# Sequence changes in a minibinder against a DUF1579 domain-containing protein

The target is a DUF1579 domain-containing protein from Actinomycetes.

Target sequence: MNALGTHLLADEAAPQLDAFSRFNGSWDLEWSRPGDPVAPTSLTGELHFGTVLGGRAIQDVWIVPAGSIRDDEKRFAFHGTTIRFFDDALGAWRSTWVEPIQGRVRKFIGRRVGDEMHLVSTDEDPFLRWRFTEVGPDSFVWLGEYSDDEARTWRLEEKMVATRR

Starting binder sequence: MKKKFKFAGLVLSTEEDRKLFIKLFNLIFDGDDKEAEELVKKHPKFKAVENFLIRVFGPEDIKPFRKK

Here is the predicted structure of the unmutated complex.
């Protein structure tokens, strides 16, 4: 492990981070874009969560499709990372997605809503909402939604069914 | 990236606006309904922010503020 890895990776998250540290580990994904007639029915992917920055943040890596990217999959492919921390002054999570295949940097504020985690974009048009739903110890459903009416209604864009490895 | 903070279409261009945003966020989600109403009366531009935060993060049973 190089010096970057040594100073990035941490063993344990602070207890107040349990809303996301509970996802730590590796997951198999089934990704889809429901309602997009030109998208594949589904792609497999993988997801990895870990504790970083001295136990102060949670980082993930999302990879779709798993393995090699076929030519007809290229416009749907992503390999990105999120770093997120709990901002005590705000009382909410600050979350940043960085994905260079599609050229995306997306920022969110996140909060628990019922049994779900909701992330809402701060500088996107249309507004994005990413939800962690149906959360159990070994499975969850992630939903990517957008709103073009200031969060009055949401349309589903992407879905991921996650199963712990 | 500019120095101004932007959230939900509101440009938070001064330190006072940023402090008010943080205060409003906490009042809403700690359920301090009266204080949140007073803050928004005093600073009407934050009414749109309050509505957006409740739409996005409020559970079904909050009306429109959370109480402890």
């Amino acid at each position: 492990m190089n010096a970057l890895g040594t100073h990035l990776l941490a063993d344990e998250a602070a207890p107040q981070l349990d809303a996301f540290s509970r996802f730590n580990g590796s997951w198999d994904l089934e990704w889809s874009r429901p309602g997009d007639p030109v998208a594949p029915t589904s792609l497999t992917g993988e997801l990895h969560f870990g504790t970083v920055l001295g136990g102060r943040a949670i980082q993930d890596v999302w990879i779709v499709p798993a393995g090699s990217i076929r030519d007809d999959e290229k416009r749907f492919a992503f390999h990105g990372t999120t770093i997120r921390f709990f901002d005590d002054a705000l009382g909410a999570w600050r979350s940043t997605w960085v994905e260079p295949i599609q050229g995306r940097v997306r920022k969110f504020i996140g909060r628990r809503v019922g049994d779900e985690m909701h992330l809402v974009s701060t500088d996107e048009d249309p507004f994005l909402r990413w939800r962690f739903t149906e959360v159990g110890p070994d499975s969850f459903v992630w939903l990517g939604e957008y709103s073009d009416d200031e969060a009055r209604t949401w349309r589903l864009e992407e879905k991921m069914v996650a199963t712990r490895r | 990236m500019k120095k101004k903070f932007k959230f939900a279409g509101l440009v938070l261009s001064t330190e006072e606006d940023r402090k008010l945003f943080i205060k409003l966020f906490n009042l809403i989600f700690d359920g301090d309904d009266k204080e949140a109403e007073e803050l928004v009366k005093k600073h009407p531009k934050f009414k749109a922010v309050e509505n957006f935060l409740i739409r996005v993060f409020g559970p079904e049973d909050i009306k429109p503020f959370r109480k402890k």

All structures and binding effects here are computed predictions, not experimental measurements.

## Variant 1: A48R

With A48R in helix 3, the binder is predicted to bind much more tightly than the starting design. Alanine has no stable contact with the target, whereas the long, positive arginine reaches target E150 and forms a salt bridge. Binder F5 also gains contact with target T122, and binder K6 pairs with target D123, so the benefit may extend beyond one charge pair. A48R is carried forward.

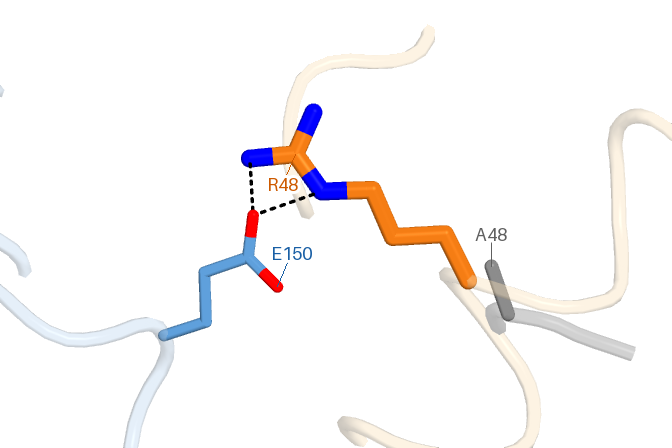
A48R beside target E150, with the old side chain in gray, the new one in orange and the target in blue. Each close-up shows one of several predicted models, with close polar atoms joined by dashes; the text follows the consensus of the predictions, so the two can differ.

## Variant 2: F52V and E60D

Combining F52V in helix 3 with the loop change E60D leaves predicted binding about unchanged. The F52 ring lies against target V120, F127, E150 and A151, while the smaller valine keeps only F127. Shortening E60 loses its contact with target G114. New contacts, from binder A8 to target F127 and binder R48 to target E150, may offset these losses. Neither change is kept.

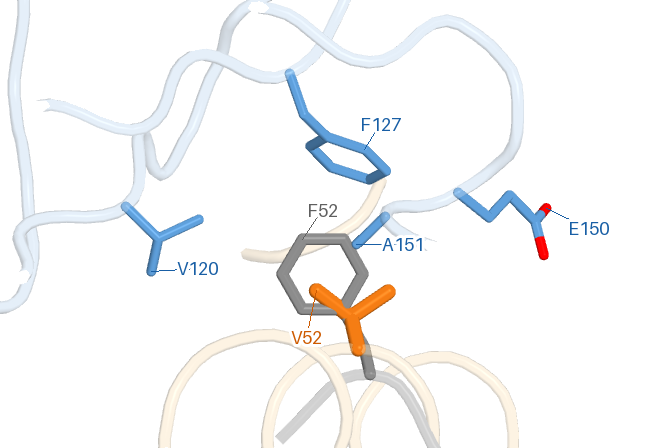
F52V with target V120, F127, E150 and A151.

## Variant 3: I22V

I22V, in helix 1, is predicted to be tolerated. Valine is one carbon smaller but shares isoleucine's branching next to the backbone, and it still rests against target L90, which probably explains the similar result. Binder F7 gains contact with target F127. The best design so far keeps I22.

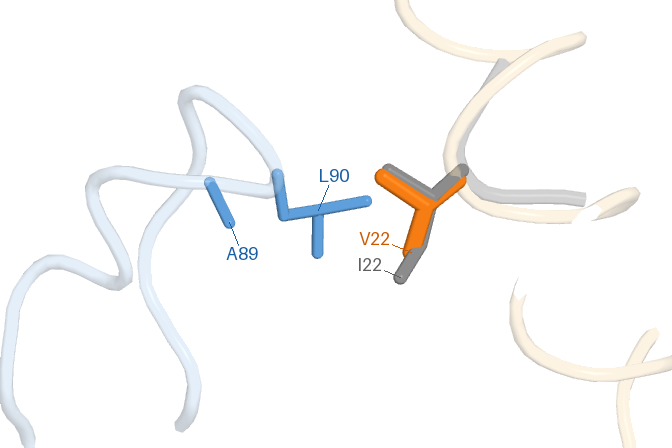
I22V next to target A89 and L90.

## Variant 4: F7E

The loop change F7E is predicted to be severely damaging. Phenylalanine sits against target I109 and T122; with glutamate, the binder can no longer be placed reliably on the target. A likely reason is the cost of bringing a negative charge onto a partly nonpolar surface with acidic residues nearby. The change is dropped.

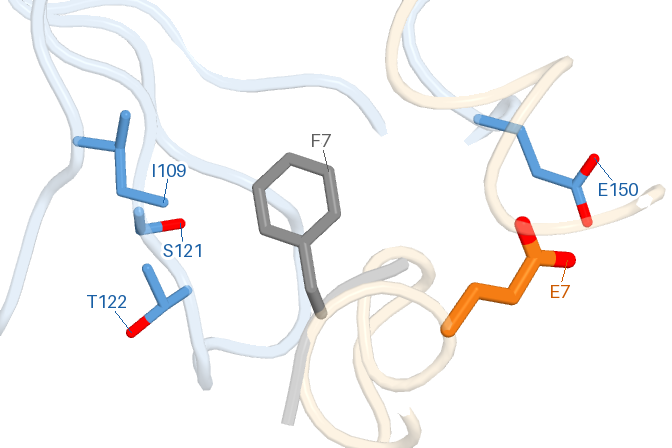
F7E laid onto the earlier design's pose, with target I109, S121, T122 and E150.

## Variant 5: K63H and K68T

With K63H and K68T in the binder's C-terminal loop, predicted binding is essentially unchanged. Neither position holds a lasting contact with the target before or after, so these two positive charges appear dispensable for the interface. The best design so far stays as it is.

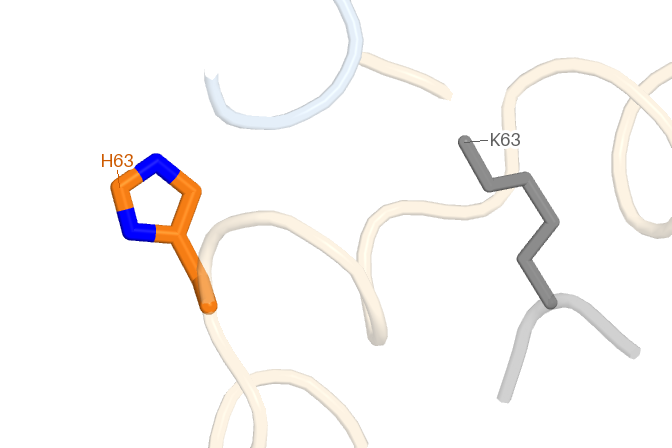
K63H, with the old binder laid onto the new pose and no target residue near enough to draw.

## Variant 6: R48K

R48K, in helix 3, is predicted to bind about as well as the best design so far. Lysine preserves the salt bridge with target E150 and also lies against that residue. This suggests that a positive charge on a long side chain matters more than arginine's particular shape. R48 stays.

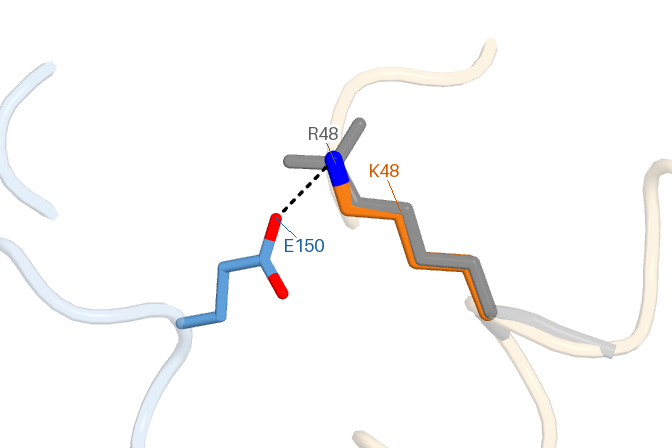
R48K beside target E150.

## Variant 7: I22L

The I22L variant is predicted to bind far more weakly. Isoleucine in helix 1 meets target L90, but leucine leaves the binding arrangement too uncertain to interpret. The two residues are isomers, so shape is the likely issue: isoleucine and the tolerated valine branch at the first side-chain carbon, and leucine branches one carbon farther out. I22 is retained.

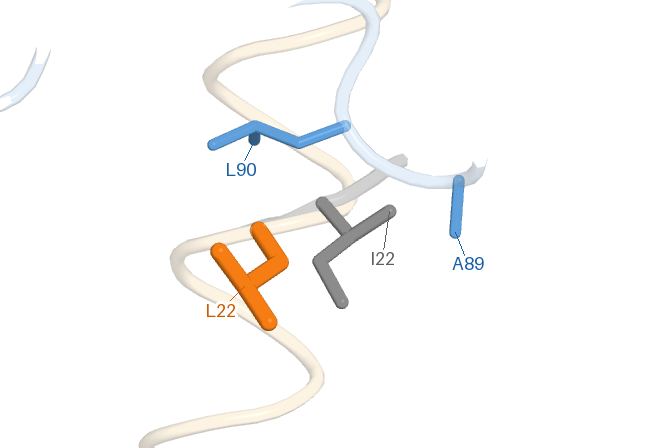
I22L with target A89 and L90.

## Variant 8: A8G

A8G, in the N-terminal loop, improves predicted binding. Alanine only grazes target F127, whereas glycine makes a backbone-to-backbone hydrogen bond with target T122, perhaps because losing the methyl group frees the loop to bend differently.

The neighboring contacts rearrange. Binder K4 gains a salt bridge with target D125, and binder F5 moves from target T122 to F127 and E150. Binder K6 loses its bridge to target D123, and binder F7 leaves target I109. A8G joins A48R in the best design so far.

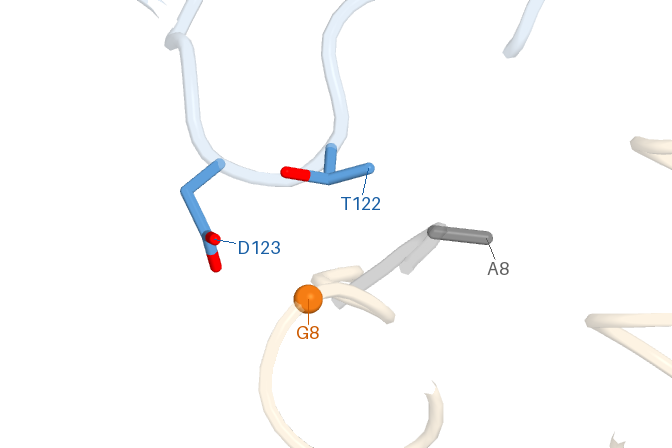
A8G with target T122 and D123, the old binder laid onto the new pose.

## Variant 9: L12F

The loop change L12F reduces predicted binding. Leucine only brushes target R94 and K107, and the larger ring finds no lasting partner. The cost may be indirect: binder K4 loses its salt bridge with target D125 and binder F5 leaves target F127 and E150, although binder K6 regains its bridge to target D123. L12 stays.

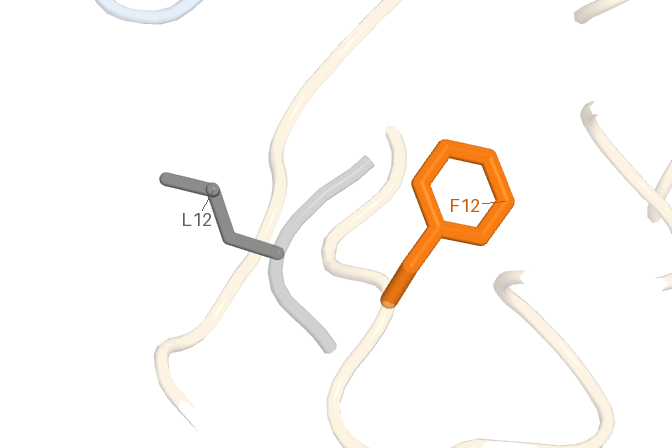
L12F, with the old binder laid onto the new pose and no target residue within drawing range.

## Variant 10: F52V and F65I

Together, F52V in helix 3 and F65I in the C-terminal loop are predicted to be advantageous. Valine keeps contact with target F127 and E150 but gives up V120 and A151, while position 65 has no stable target contact in either form. The binder shifts: its F5 moves from target F127 and E150 to T122, and its K6 forms a backbone hydrogen bond with T122 and replaces binder K4 in the salt bridge to target D125.

The smaller valine may make room for this arrangement. F52V brought no gain alongside E60D while A8 was present, so context may matter, and this pair alone cannot assign the credit. Both changes are carried forward.

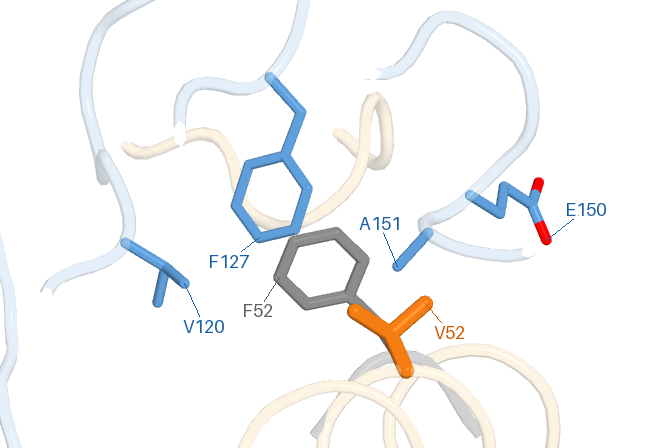
F52V among target V120, F127, E150 and A151.

## Variant 11: K3F and N26L

The variant with K3F in the N-terminal loop and N26L in helix 1 is predicted to bind much worse. K3 hydrogen-bonds to the backbone of target V105, lies against D123 and forms a salt bridge with E124; phenylalanine keeps none of this. N26 hydrogen-bonds to the backbone of target A89, while leucine only skims A89 and L90. The binder shifts, and its K6 loses the bonds to target T122 and D125. Nonpolar side chains cannot replace these polar interactions, but each change's share of the harm is unknown. Both are dropped.

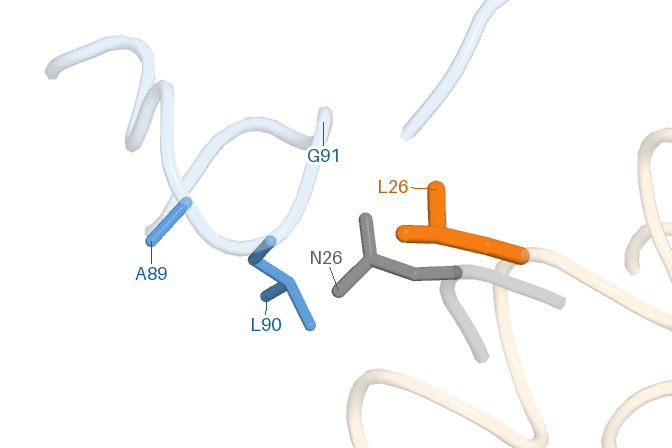
N26L beside target A89, L90 and G91.

## Variant 12: G8A

Restoring the loop alanine with G8A sharply reduces predicted binding. Glycine now has only faint contact with target F127 and E150, whereas alanine sits against F127. Binder F7 moves from target F127 to T122, and binder K6 loses its backbone bond to target T122 and its salt bridge to D125. The methyl group seems to gain a local contact at the expense of the loop's arrangement. G8 stays.

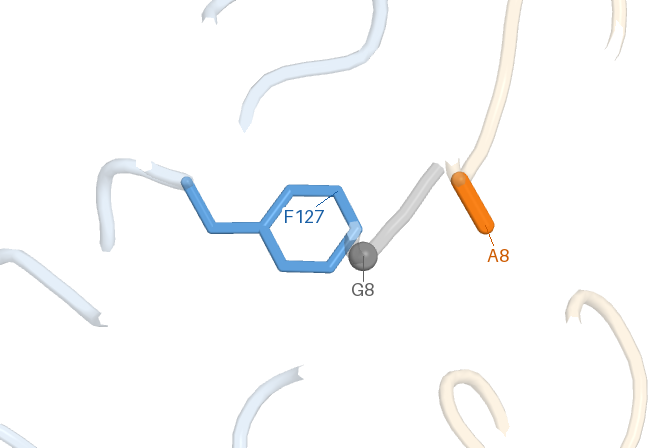
G8A next to target F127.

## Variant 13: F21M

F21M, in helix 1, is predicted to bind more weakly. The ring rests on target I109, and the more flexible methionine holds no steady contact. As the binder shifts, its F7 and G8 engage target T122 in place of F5 and K6, its F29 meets target G91, and the salt bridge from K6 to target D125 disappears. The rigid ring may help seat helix 1, and it is retained.

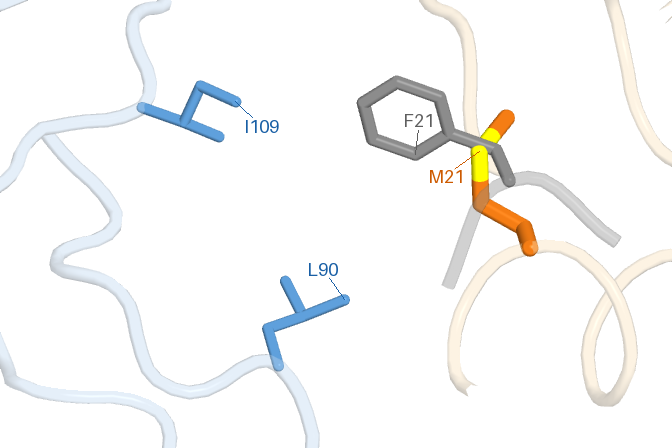
F21M with target L90 and I109.

## Variant 14: F7I

With F7I in the N-terminal loop, the binder is predicted to bind more tightly. Phenylalanine contacts target V120 and F127; isoleucine keeps only F127, and binder L10 gains contact with target E150. A compact hydrophobic residue may let the loop settle better. Taken with F7E, this suggests that the position needs nonpolar character but not a ring. F7I is carried forward.

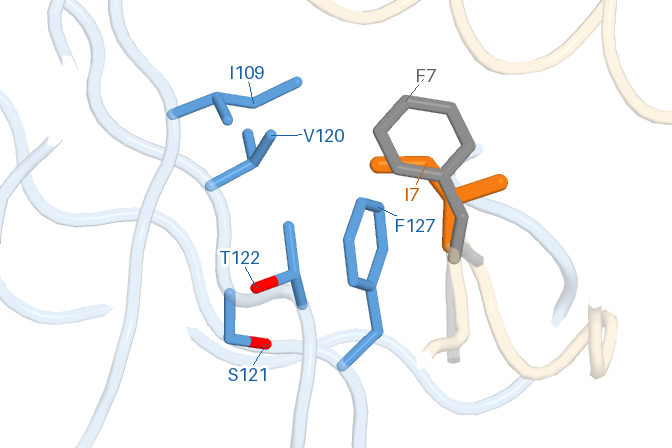
F7I among target I109, V120, S121, T122 and F127.

## Variant 15: R55I

R55I, in helix 3, is predicted to be highly damaging. Arginine hydrogen-bonds to the backbone of target E150 and lies along A151 and R152, despite the positive charge on R152. Isoleucine removes that possible repulsion, yet yields no dependable model of the complex. Arginine's reach and hydrogen bond probably outweigh the cost of the neighboring charge. R55 stays.

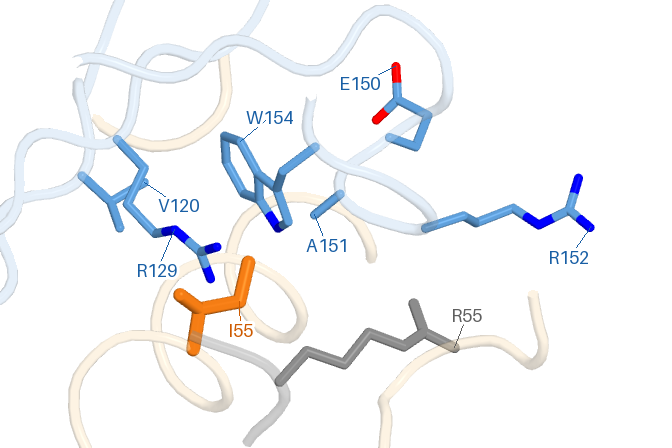
R55I with target V120, R129, E150, A151, R152 and W154.

## Variant 16: V52F

Returning phenylalanine to helix 3 with V52F greatly reduces predicted binding. The ring adds target V120 and A151 to valine's contacts with F127 and E150. However, binder I7 loses target F127, binder K6 trades its close contact with target D125 for F127, and binder K3 loses its hydrogen bond to target V105. The extra bulk appears to disturb the N-terminal loop. This single change shows that valine is favored in the present design, and V52 is kept.

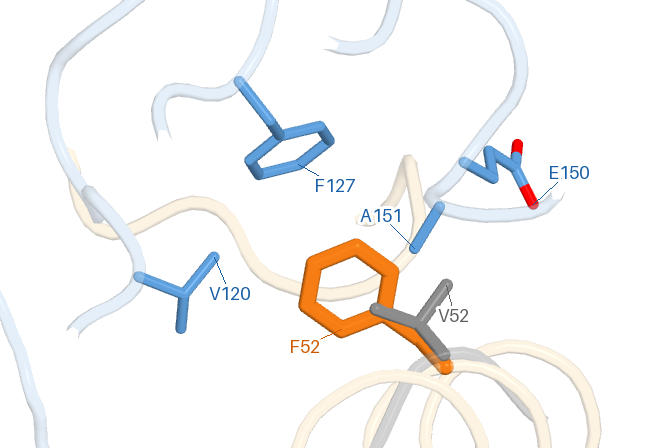
V52F beside target V120, F127, E150 and A151.

## Variant 17: E60L

The loop change E60L is predicted to be tolerated. In the best design so far, E60 has no persistent target contact, and leucine makes none either. A hydrophobic side chain presumably adds little without a surface to cover. The change is not adopted.

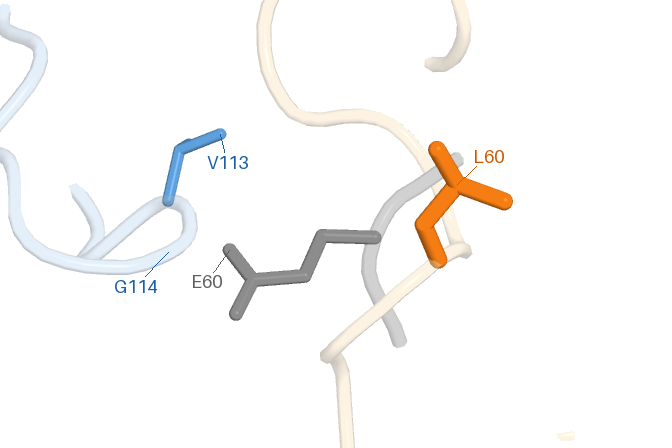
E60L near target V113 and G114.

## Variant 18: E60S

E60S leaves predicted binding about the same. Where glutamate has no steady partner, the small, polar serine makes only glancing contact with target R111. With leucine also tolerated, this loop position appears to contribute little. E60 stays.

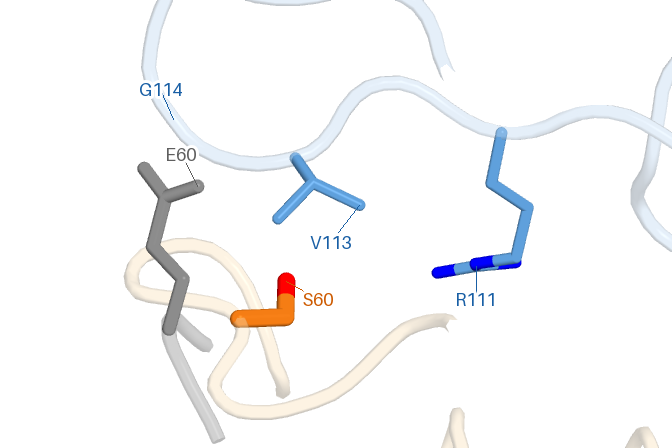
E60S with target R111, V113 and G114.

## Variant 19: F5S

With F5S in the N-terminal loop, the binder is predicted to bind far worse. Phenylalanine rests against target T122, while serine scarcely reaches T122 and D125. Binder K3 loses its bonds to target V105 and E124, and binder K6 loses its salt bridge to target D125, although binder F21 gains contact with target L90. The ring may brace the loop so that both lysines meet their partners. F5 is retained.

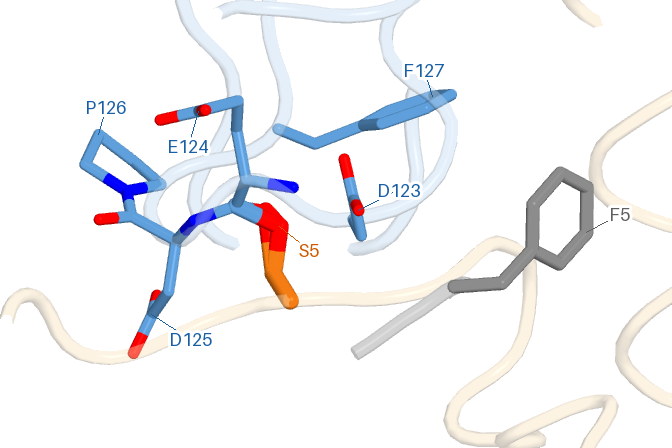
F5S with target D123, E124, D125, P126 and F127, the old binder laid onto the new pose.

## The final design

The best design overall is variant 14, which carries F7I, A8G, A48R, F52V and F65I. It is predicted to bind much more tightly than the starting design, and its interface is modelled with confidence.

Final binder sequence: MKKKFKIGGLVLSTEEDRKLFIKLFNLIFDGDDKEAEELVKKHPKFKRVENVLIRVFGPEDIKPIRKK

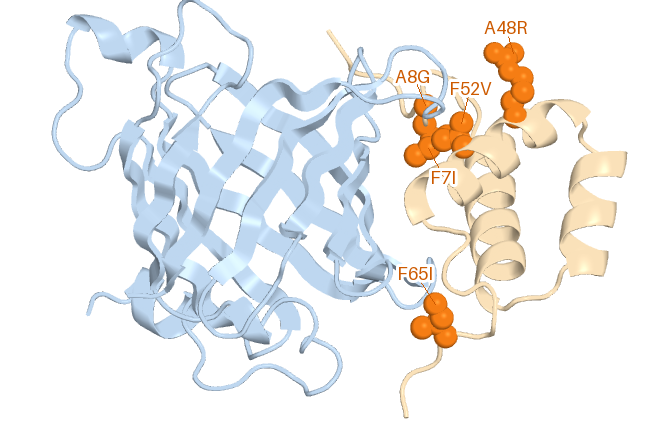
The whole final complex, with the target in pale blue, the binder in pale orange and the side chains that differ from the start as orange spheres.

## What the predictions favor for this target

The modelled interface rests on nonpolar side chains in two helices. In binder helix 1, F21, I22, F25 and F29 cover target L90, A92, I109 and R111, while N26 hydrogen-bonds to the backbone of target A89. The predictions favor a ring over methionine at 21, and isoleucine or valine over leucine at 22. In helix 3, V56 and F57 cover the strands around target V120; like F25 and F29, they are untested by any change.

Around target E150, the predictions favor arginine or lysine at binder position 48, a compact valine at 52 given the final loop, and arginine at 55 to reach the target backbone.

Along target T122 to F127, they favor a binder loop with phenylalanine at 5, a compact hydrophobic residue at 7 and glycine at 8. Binder lysines at 3 and 6 pair with target E124 and D125.

The predictions argue against glutamate at binder position 7, serine at 5, isoleucine at 55, added bulk at 8, 12 or 52, and making 3 and 26 nonpolar together. Positions 60, 63 and 68 tolerate the changes tried. A larger side chain that touches more of this target can still reduce predicted binding, apparently by unsettling the loop's other contacts.